The starting design is a 92-residue minibinder that lays two helices and a C-terminal tail against its target, a DUF4440 domain-containing protein from Gammaproteobacteria.

Target sequence: MLLEKLRLLECSLHGDRRNDREWLELILHPEFREITRSGVTVDRSETIASLLSEKAAPYILSSDFRLTEMGCGYALLHYRTFYADGSHHALRSSCWICSDEGQWTLFFHQGTPAAGNAGVQG

Starting design: SKRYTDAEAARILVRRGREEFDANPGATPDELRAIFREVKRRHLTNIPESEFVFQMEQVVEAMRREAAARAAGGPAGLRRVRRSQAGPADHF

Predicted complex (target, then binder):
Amino acid sequence: MLLEKLRLLECSLHGDRRNDREWLELILHPEFREITRSGVTVDRSETIASLLSEKAAPYILSSDFRLTEMGCGYALLHYRTFYADGSHHALRSSCWICSDEGQWTLFFHQGTPAAGNAGVQG
Amino acid sequence: SKRYTDAEAARILVRRGREEFDANPGATPDELRAIFREVKRRHLTNIPESEFVFQMEQVVEAMRREAAARAAGGPAGLRRVRRSQAGPADHF
């Protein structure tokens, strides 16, 4: 199913292959842009450089995936991330685009700190 | 029959897994899965099977990473603080 496929691709960027240049170059659309959780707009090359310079990859948990298919070749994926201790919740939106060859690439991502102040939010 | 969100379910599994490691430091991934399946059966009935399996496997991996880090001699609990201070989830 497309949801499970895009969820796996999204989660590959959370720990398994987050620091793998070749993977990032395959999965990030050439025109990729992101608004980070801290509110900074970055482009594809800035994102790759930042991830490759991370000293330790974080392990985050994700949940509440919702897929909206907009038509052939476009998909919006919404989900939540948080740390294992229940802190640092963020709501995230991704736009995925499928090529003519059937390859999905991440075109846009935005993370927003979740509302709530206690670190445990539903 | 309380209804839990997926994030709440994952947090419940993390809490139960840590309790299990406190009582049984040698708990294996399969033992954790069995325990988490019982938690689902008893308390997380509203969570669809495919979503539960996704959450369970994430938590099993997180617990495995914690156990491996403790075996490597890291200070208890401080590793998590250092990661969050680095802001690693700033990107996707």
């Amino acid at each position: 199913m497309l949801l499970e496929k895009l969820r796996l691709l999204e989660c590959s960027l959370h720990g398994d292959r987050r620091n793998d240049r070749e993977w990032l170059e395959l999965i990030l659309h050439p025109e990729f842009r992101e608004i980070t959780r801290s509110g900074v707009t970055v482009d594809r090359s800035e994102t790759i450089a930042s991830l490759l310079s991370e000293k330790a990859a974080p392990y985050i948990l994700s949940s509440d995936f919702r897929l909206t298919e907009m038509g052939c070749g476009y998909a919006l994926l919404h989900y939540r991330t948080f740390y294992a201790d229940g802190s640092h919740h963020a709501l995230r939106s991704s736009c995925w685009i499928c090529s003519d060859e059937g390859q999905w690439t991440l075109f846009f991502h935005q993370g927003t700190p979740a509302a709530g102040n206690a670190g445990v939010q539903g | 029959s309380k209804r839990y969100t997926d994030a709440e379910a994952a947090r419940i599994l993390v809490r139960r897994g840590r309790e299990e490691f406190d009582a049984n430091p040698g708990a294996t991934p399969d033992e954790l899965r069995a325990i988490f399946r019982e938690v689902k059966r008893r308390h997380l009935t509203n969570i669809p099977e495919s979503e539960f399996v996704f959450q369970m496997e994430q938590v099993v991996e997180a617990m495995r990473r914690e156990a491996a880090a403790r075996a490597a001699g890291g200070p208890a609990g401080l590793r998590r603080v250092r990661r969050s201070q680095a802001g690693p989830a700033d990107h996707f």

Binder helix 1 rests on target Phe82 and Ala84, while helix 3 runs past target Tyr59, Leu61, Ser62 and Phe65. The tail forms hydrogen bonds around target Glu34 to Ser38 and sets its last side chain in a largely hydrophobic pocket. All structures and outcomes here come from computation, not from measurement.

## Design 1: Ala62Leu

Ala62, in binder helix 3, lies against target Tyr59. According to the structural model, Ala62Leu increases binding to the target. Leucine keeps that contact and also reaches target Ala84, probably filling space that a methyl group leaves open. The substitution is kept.

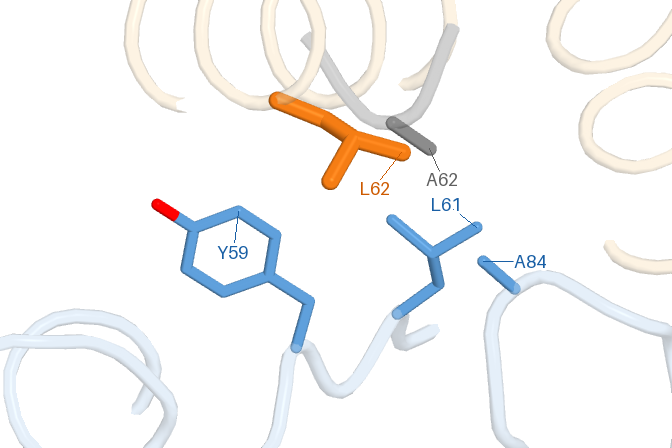
Ala62Leu, with the old side chain in gray, the new one in orange, and target Tyr59, Leu61 and Ala84 in blue. Only one of the repeated predictions is pictured each time, with dashes for its possible hydrogen bonds; the discussion ignores those that don't recur across predictions.

## Design 2: Gln55Pro

Gln55, also in helix 3, hydrogen-bonds to the backbone of target Ser62. With Gln55Pro, predicted binding suffers badly, and the binder can no longer be placed reliably on the target. Proline cannot supply that bond and lacks the backbone NH a helix needs, so it may distort helix 3. Gln55 stays.

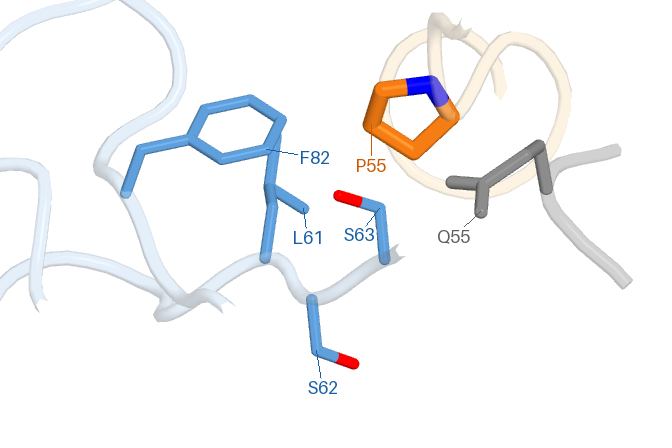
Gln55Pro with target Leu61, Ser62, Ser63 and Phe82.

## Design 3: Asp6Leu

Asp6, in binder helix 1, touches target Ser63 and sits near the negative charge of target Asp64. Asp6Leu is predicted to make the binder more potent than the best design so far. Leucine contacts both residues, and the likely benefit is relief of repulsion between the two acids. Elsewhere, tail contacts shift and binder Glu51 loses its salt bridge to target Arg7. Leu6 is carried forward.

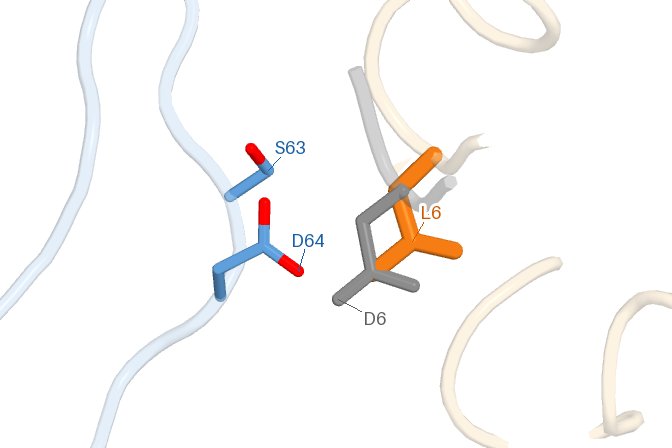
Asp6Leu beside target Ser63 and Asp64.

## Design 4: Gln55Arg

Gln55Arg puts a longer, charged side chain in place of the glutamine that bonds to the backbone of target Ser62. In the model, this decreases binding. Arginine makes the same bond, so that contact does not explain the drop; its bulk or charge may suit the site less well than a neutral amide. Gln55 is retained.

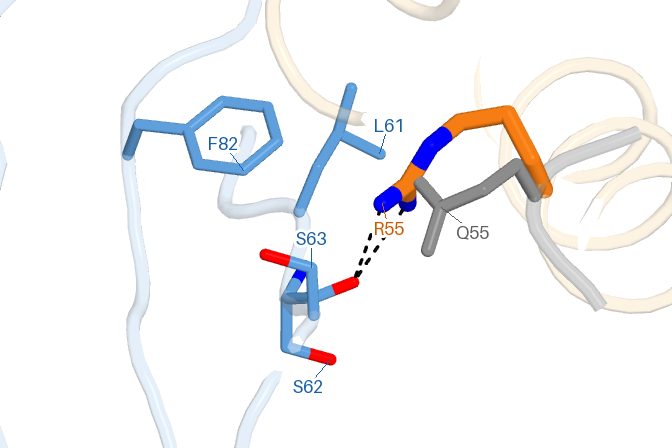
Gln55Arg with target Leu61, Ser62, Ser63 and Phe82.

## Design 5: Asp90Thr

Asp90, in the binder's tail, hydrogen-bonds to target Thr36 and Ser38 and pairs backbone to backbone with target Arg37. With Asp90Thr, computed binding is essentially unaffected. Threonine still rests on target Thr36 but loses the hydrogen bonds, which may be worth little more than bonds to water. The substitution is not kept.

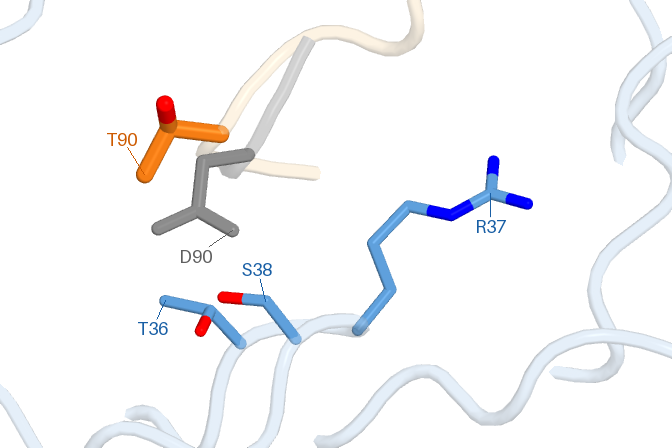
Asp90Thr beside target Thr36, Arg37 and Ser38.

## Design 6: Gly87Gln

Gly87, early in the tail, only grazes target Tyr83 and His88. Gly87Gln is expected to render the binder more potent than the best design so far. The glutamine itself just brushes target Tyr83, but binder Gln85 gains contact with target Pro58 and a hydrogen bond to the backbone of target Tyr59. Replacing a flexible glycine may steady this stretch. Gln87 is kept.

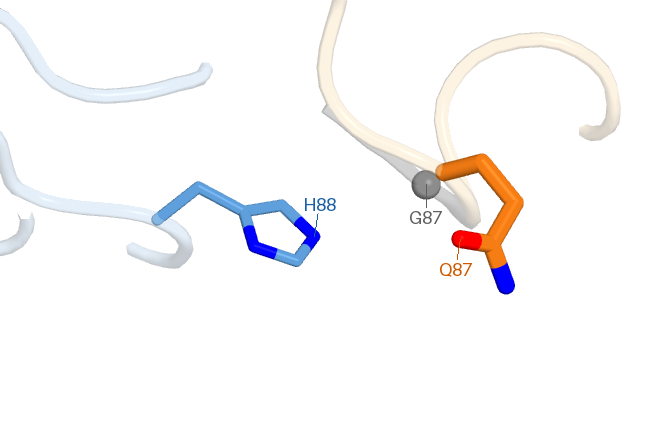
Gly87Gln near target His88.

## Design 7: Thr5Gln

Thr5, in the loop before binder helix 1, has no lasting target contact in the best design so far. According to the model, Thr5Gln decreases binding. Glutamine finds no stable partner either, so the contacts leave the result unexplained. Thr5 stays.

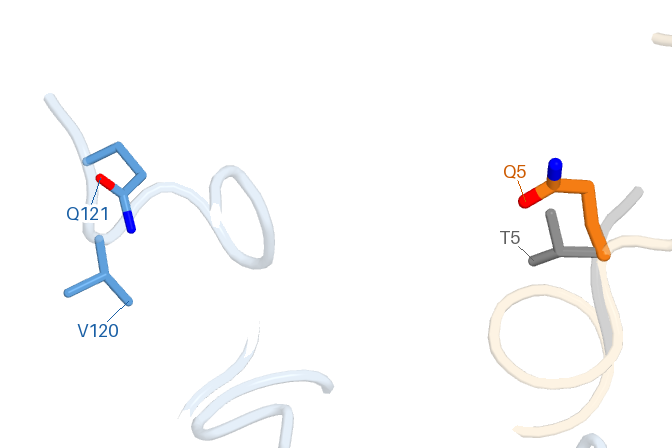
Thr5Gln with target Val120 and Gln121.

## Design 8: Phe92Leu

Binder Phe92 occupies the pocket formed by target Leu13, Phe32, Thr47, Leu51, Leu106 and His109. With Phe92Leu, predicted binding is about the same. Leucine touches only target Phe32, Thr47 and His109, but its backbone still bonds to target Glu34, and binder His91 shifts its packing to target Thr36 and Val42. The tail seems able to adjust to a smaller hydrophobic residue. Phe92 is retained.

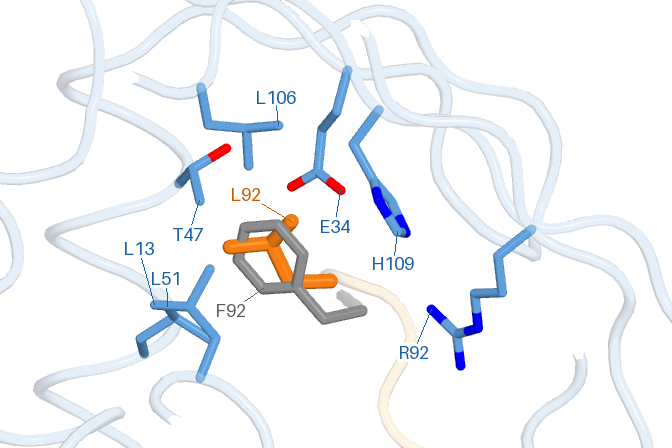
Phe92Leu among target Leu13, Glu34, Thr47, Leu51, Arg92, Leu106 and His109.

## Design 9: Asp90His

Asp90His replaces the tail aspartate that bonds to target Thr36, Arg37 and Ser38. The modelled binder is about as potent as the best design so far. Like threonine, histidine keeps only the packing against target Thr36, again suggesting that these hydrogen bonds add little overall. Asp90 stays.

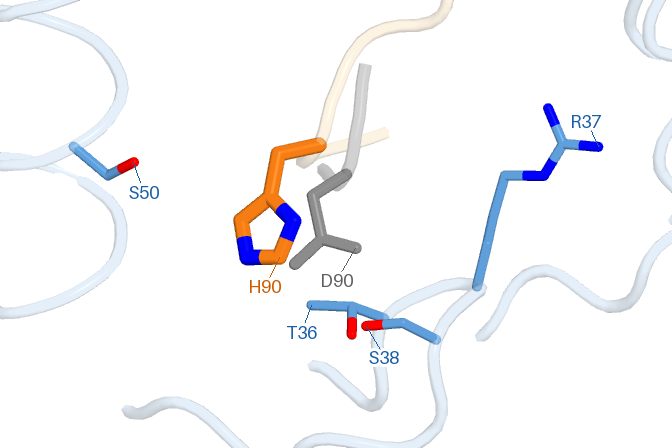
Asp90His with target Thr36, Arg37, Ser38 and Ser50.

## Design 10: Ser84Glu

Ser84, in binder helix 4, makes no consistent contact with the target. According to the structural model, Ser84Glu increases binding. Glutamate reaches target Ala56. Around target Tyr59, binder Gln58 and Glu61 gain contacts while binder Glu66 and Val81 lose theirs. The new side chain may help the helices settle differently, though it forms no salt bridge with the target. Glu84 is carried forward.

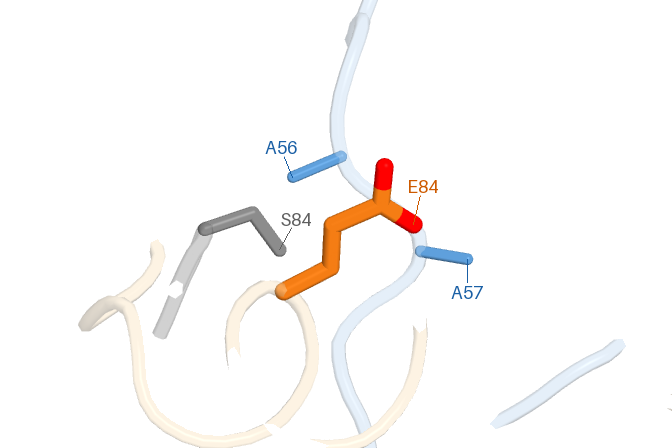
Ser84Glu beside target Ala56 and Ala57.

## Design 11: Glu84Arg

Glu84Arg reverses the charge of the residue now lying against target Ala56. Predicted binding suffers. Arginine also touches that alanine, but binder Gln85 loses contact with target Tyr59. Reach alone therefore seems insufficient, and the charge or shape of glutamate probably matters. Glu84 stays.

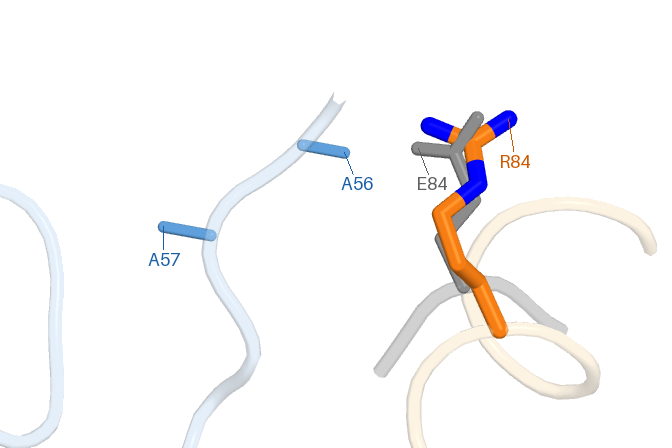
Glu84Arg beside target Ala56 and Ala57.

## Design 12: Leu6Ser

Binder Leu6 rests against target Ser63 and Asp64. Leu6Ser is predicted to leave the binder roughly as potent as the best design so far. Serine hardly reaches either residue, which suggests that the earlier gain at this position comes from removing the negative charge more than from leucine's packing. Leu6 is retained.

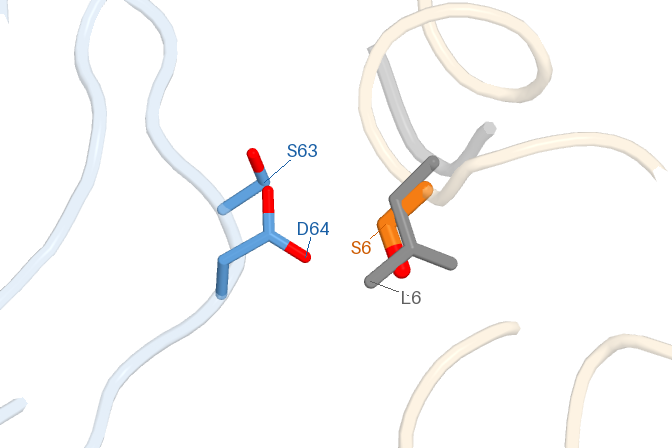
Leu6Ser beside target Ser63 and Asp64.

## Design 13: Phe54Ile

Phe54, in binder helix 3, contacts target Arg7 and Phe65. In the model, Phe54Ile leaves binding largely unaffected. Isoleucine keeps the arginine contact and loses the other, so the meeting of the two aromatic rings appears dispensable. The substitution is not kept.

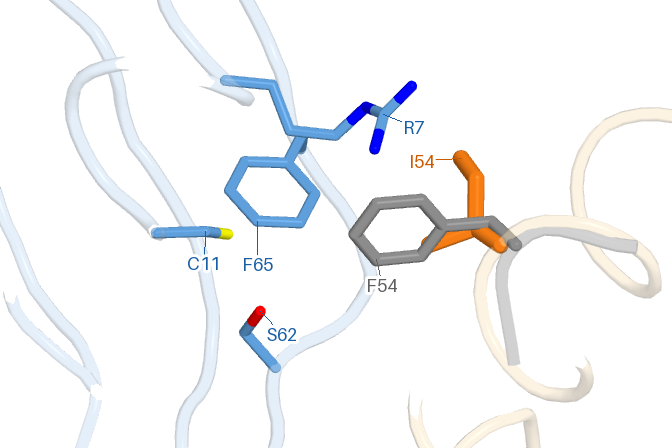
Phe54Ile with target Arg7, Cys11, Ser62 and Phe65.

## Design 14: Gln87Trp

Binder Gln87 now skims target Ala56, Pro58 and Tyr83. With Gln87Trp, computed binding hardly changes. Tryptophan settles on target Ala56, and binder Gln85 gains a backbone hydrogen bond to target Tyr59. That such different side chains fare alike fits the idea that replacing glycine is what counts here. Gln87 stays.

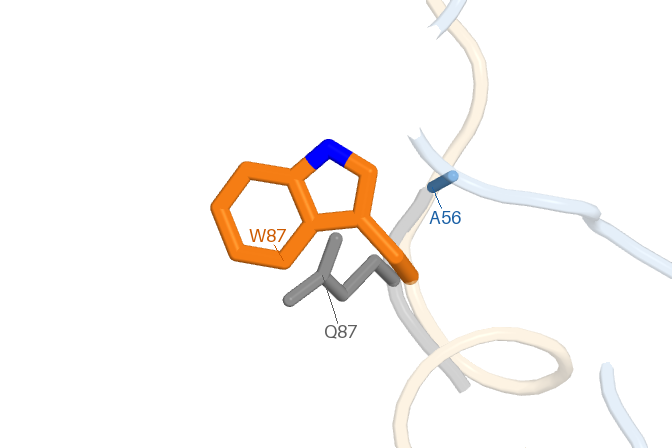
Gln87Trp near target Ala56.

## Design 15: Leu62Phe

Binder Leu62 spans target Tyr59 and Ala84. Leu62Phe is expected to make the binder less potent than the best design so far. The ring touches the same two residues, but the tail rearranges, with binder Ala89 leaving target Pro58. Since leucine outranks both alanine and phenylalanine, the space probably suits a medium-sized side chain. Leu62 is retained.

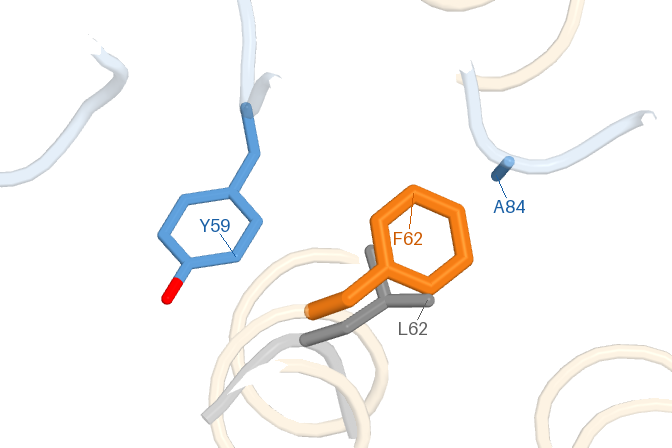
Leu62Phe with target Tyr59 and Ala84.

## Design 16: Gln85Leu

Gln85, in binder helix 4, leans on target Tyr59. According to the model, Gln85Leu decreases binding. Leucine keeps that contact, but binder Arg65 loses its hydrogen bonds to the backbone of target Ala57 and Pro58. Glutamine may support this polar network in a way a hydrocarbon side chain cannot. Gln85 stays.

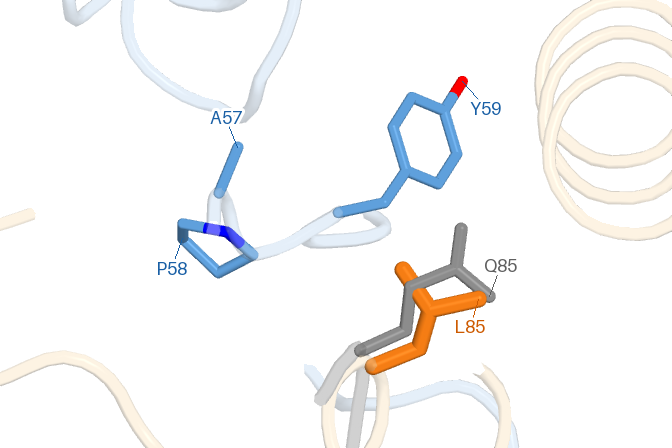
Gln85Leu beside target Ala57, Pro58 and Tyr59.

## Design 17: Phe92Val

Phe92Val shrinks the binder side chain in the hydrophobic pocket, where the ring contacts target Leu13, Phe32, Leu106 and His109, among others. Predicted binding is about the same. Valine touches only target Leu13 and His109, while its backbone bonds to target Arg18 and Glu34. Phenylalanine, leucine and valine all share the Glu34 bond, which may matter more than filling the pocket. Phe92 is retained.

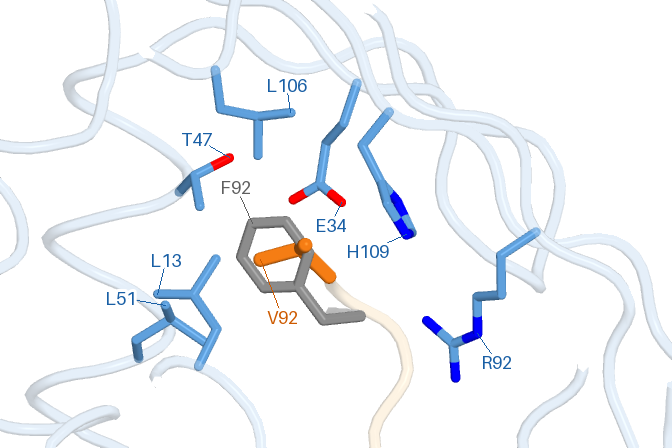
Phe92Val among target Leu13, Glu34, Thr47, Leu51, Arg92, Leu106 and His109.

## The best design overall

Design 10 ranks highest, combining Asp6Leu, Ala62Leu, Ser84Glu and Gly87Gln. Its interface is modelled with confidence, and its predicted binding is far better than that of the starting design.

Final sequence: SKRYTLAEAARILVRRGREEFDANPGATPDELRAIFREVKRRHLTNIPESEFVFQMEQVVELMRREAAARAAGGPAGLRRVRREQAQPADHF

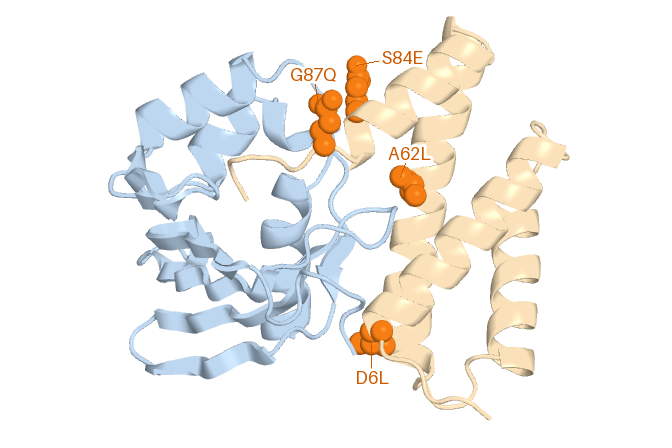
The whole final complex, with the target in pale blue, the binder in pale orange, and side chains that differ from the start as orange spheres.

## What this target wants from a binder

The predictions favor an interface built around target Ala56 to Asp64. On binder helix 3, they prefer glutamine at 55, bonding to the backbone of target Ser62, and a medium-sized aliphatic residue at 62, bridging target Tyr59 and Ala84. Binder Gln58 and Arg65 add hydrogen bonds along this stretch, though neither is varied. On helix 4 they favor glutamate at 84 and glutamine at 85. Binder position 6, beside target Asp64, does better uncharged, and position 87 takes glutamine or tryptophan in place of glycine.

Binder positions 54, 90 and 92 touch the target but tolerate every substitution tried, although only hydrophobic residues are sampled at 54 and 92. The predictions argue most strongly against proline at binder position 55, and also against arginine at 55 or 84, aspartate at 6, phenylalanine at 62, leucine at 85 and glutamine at 5.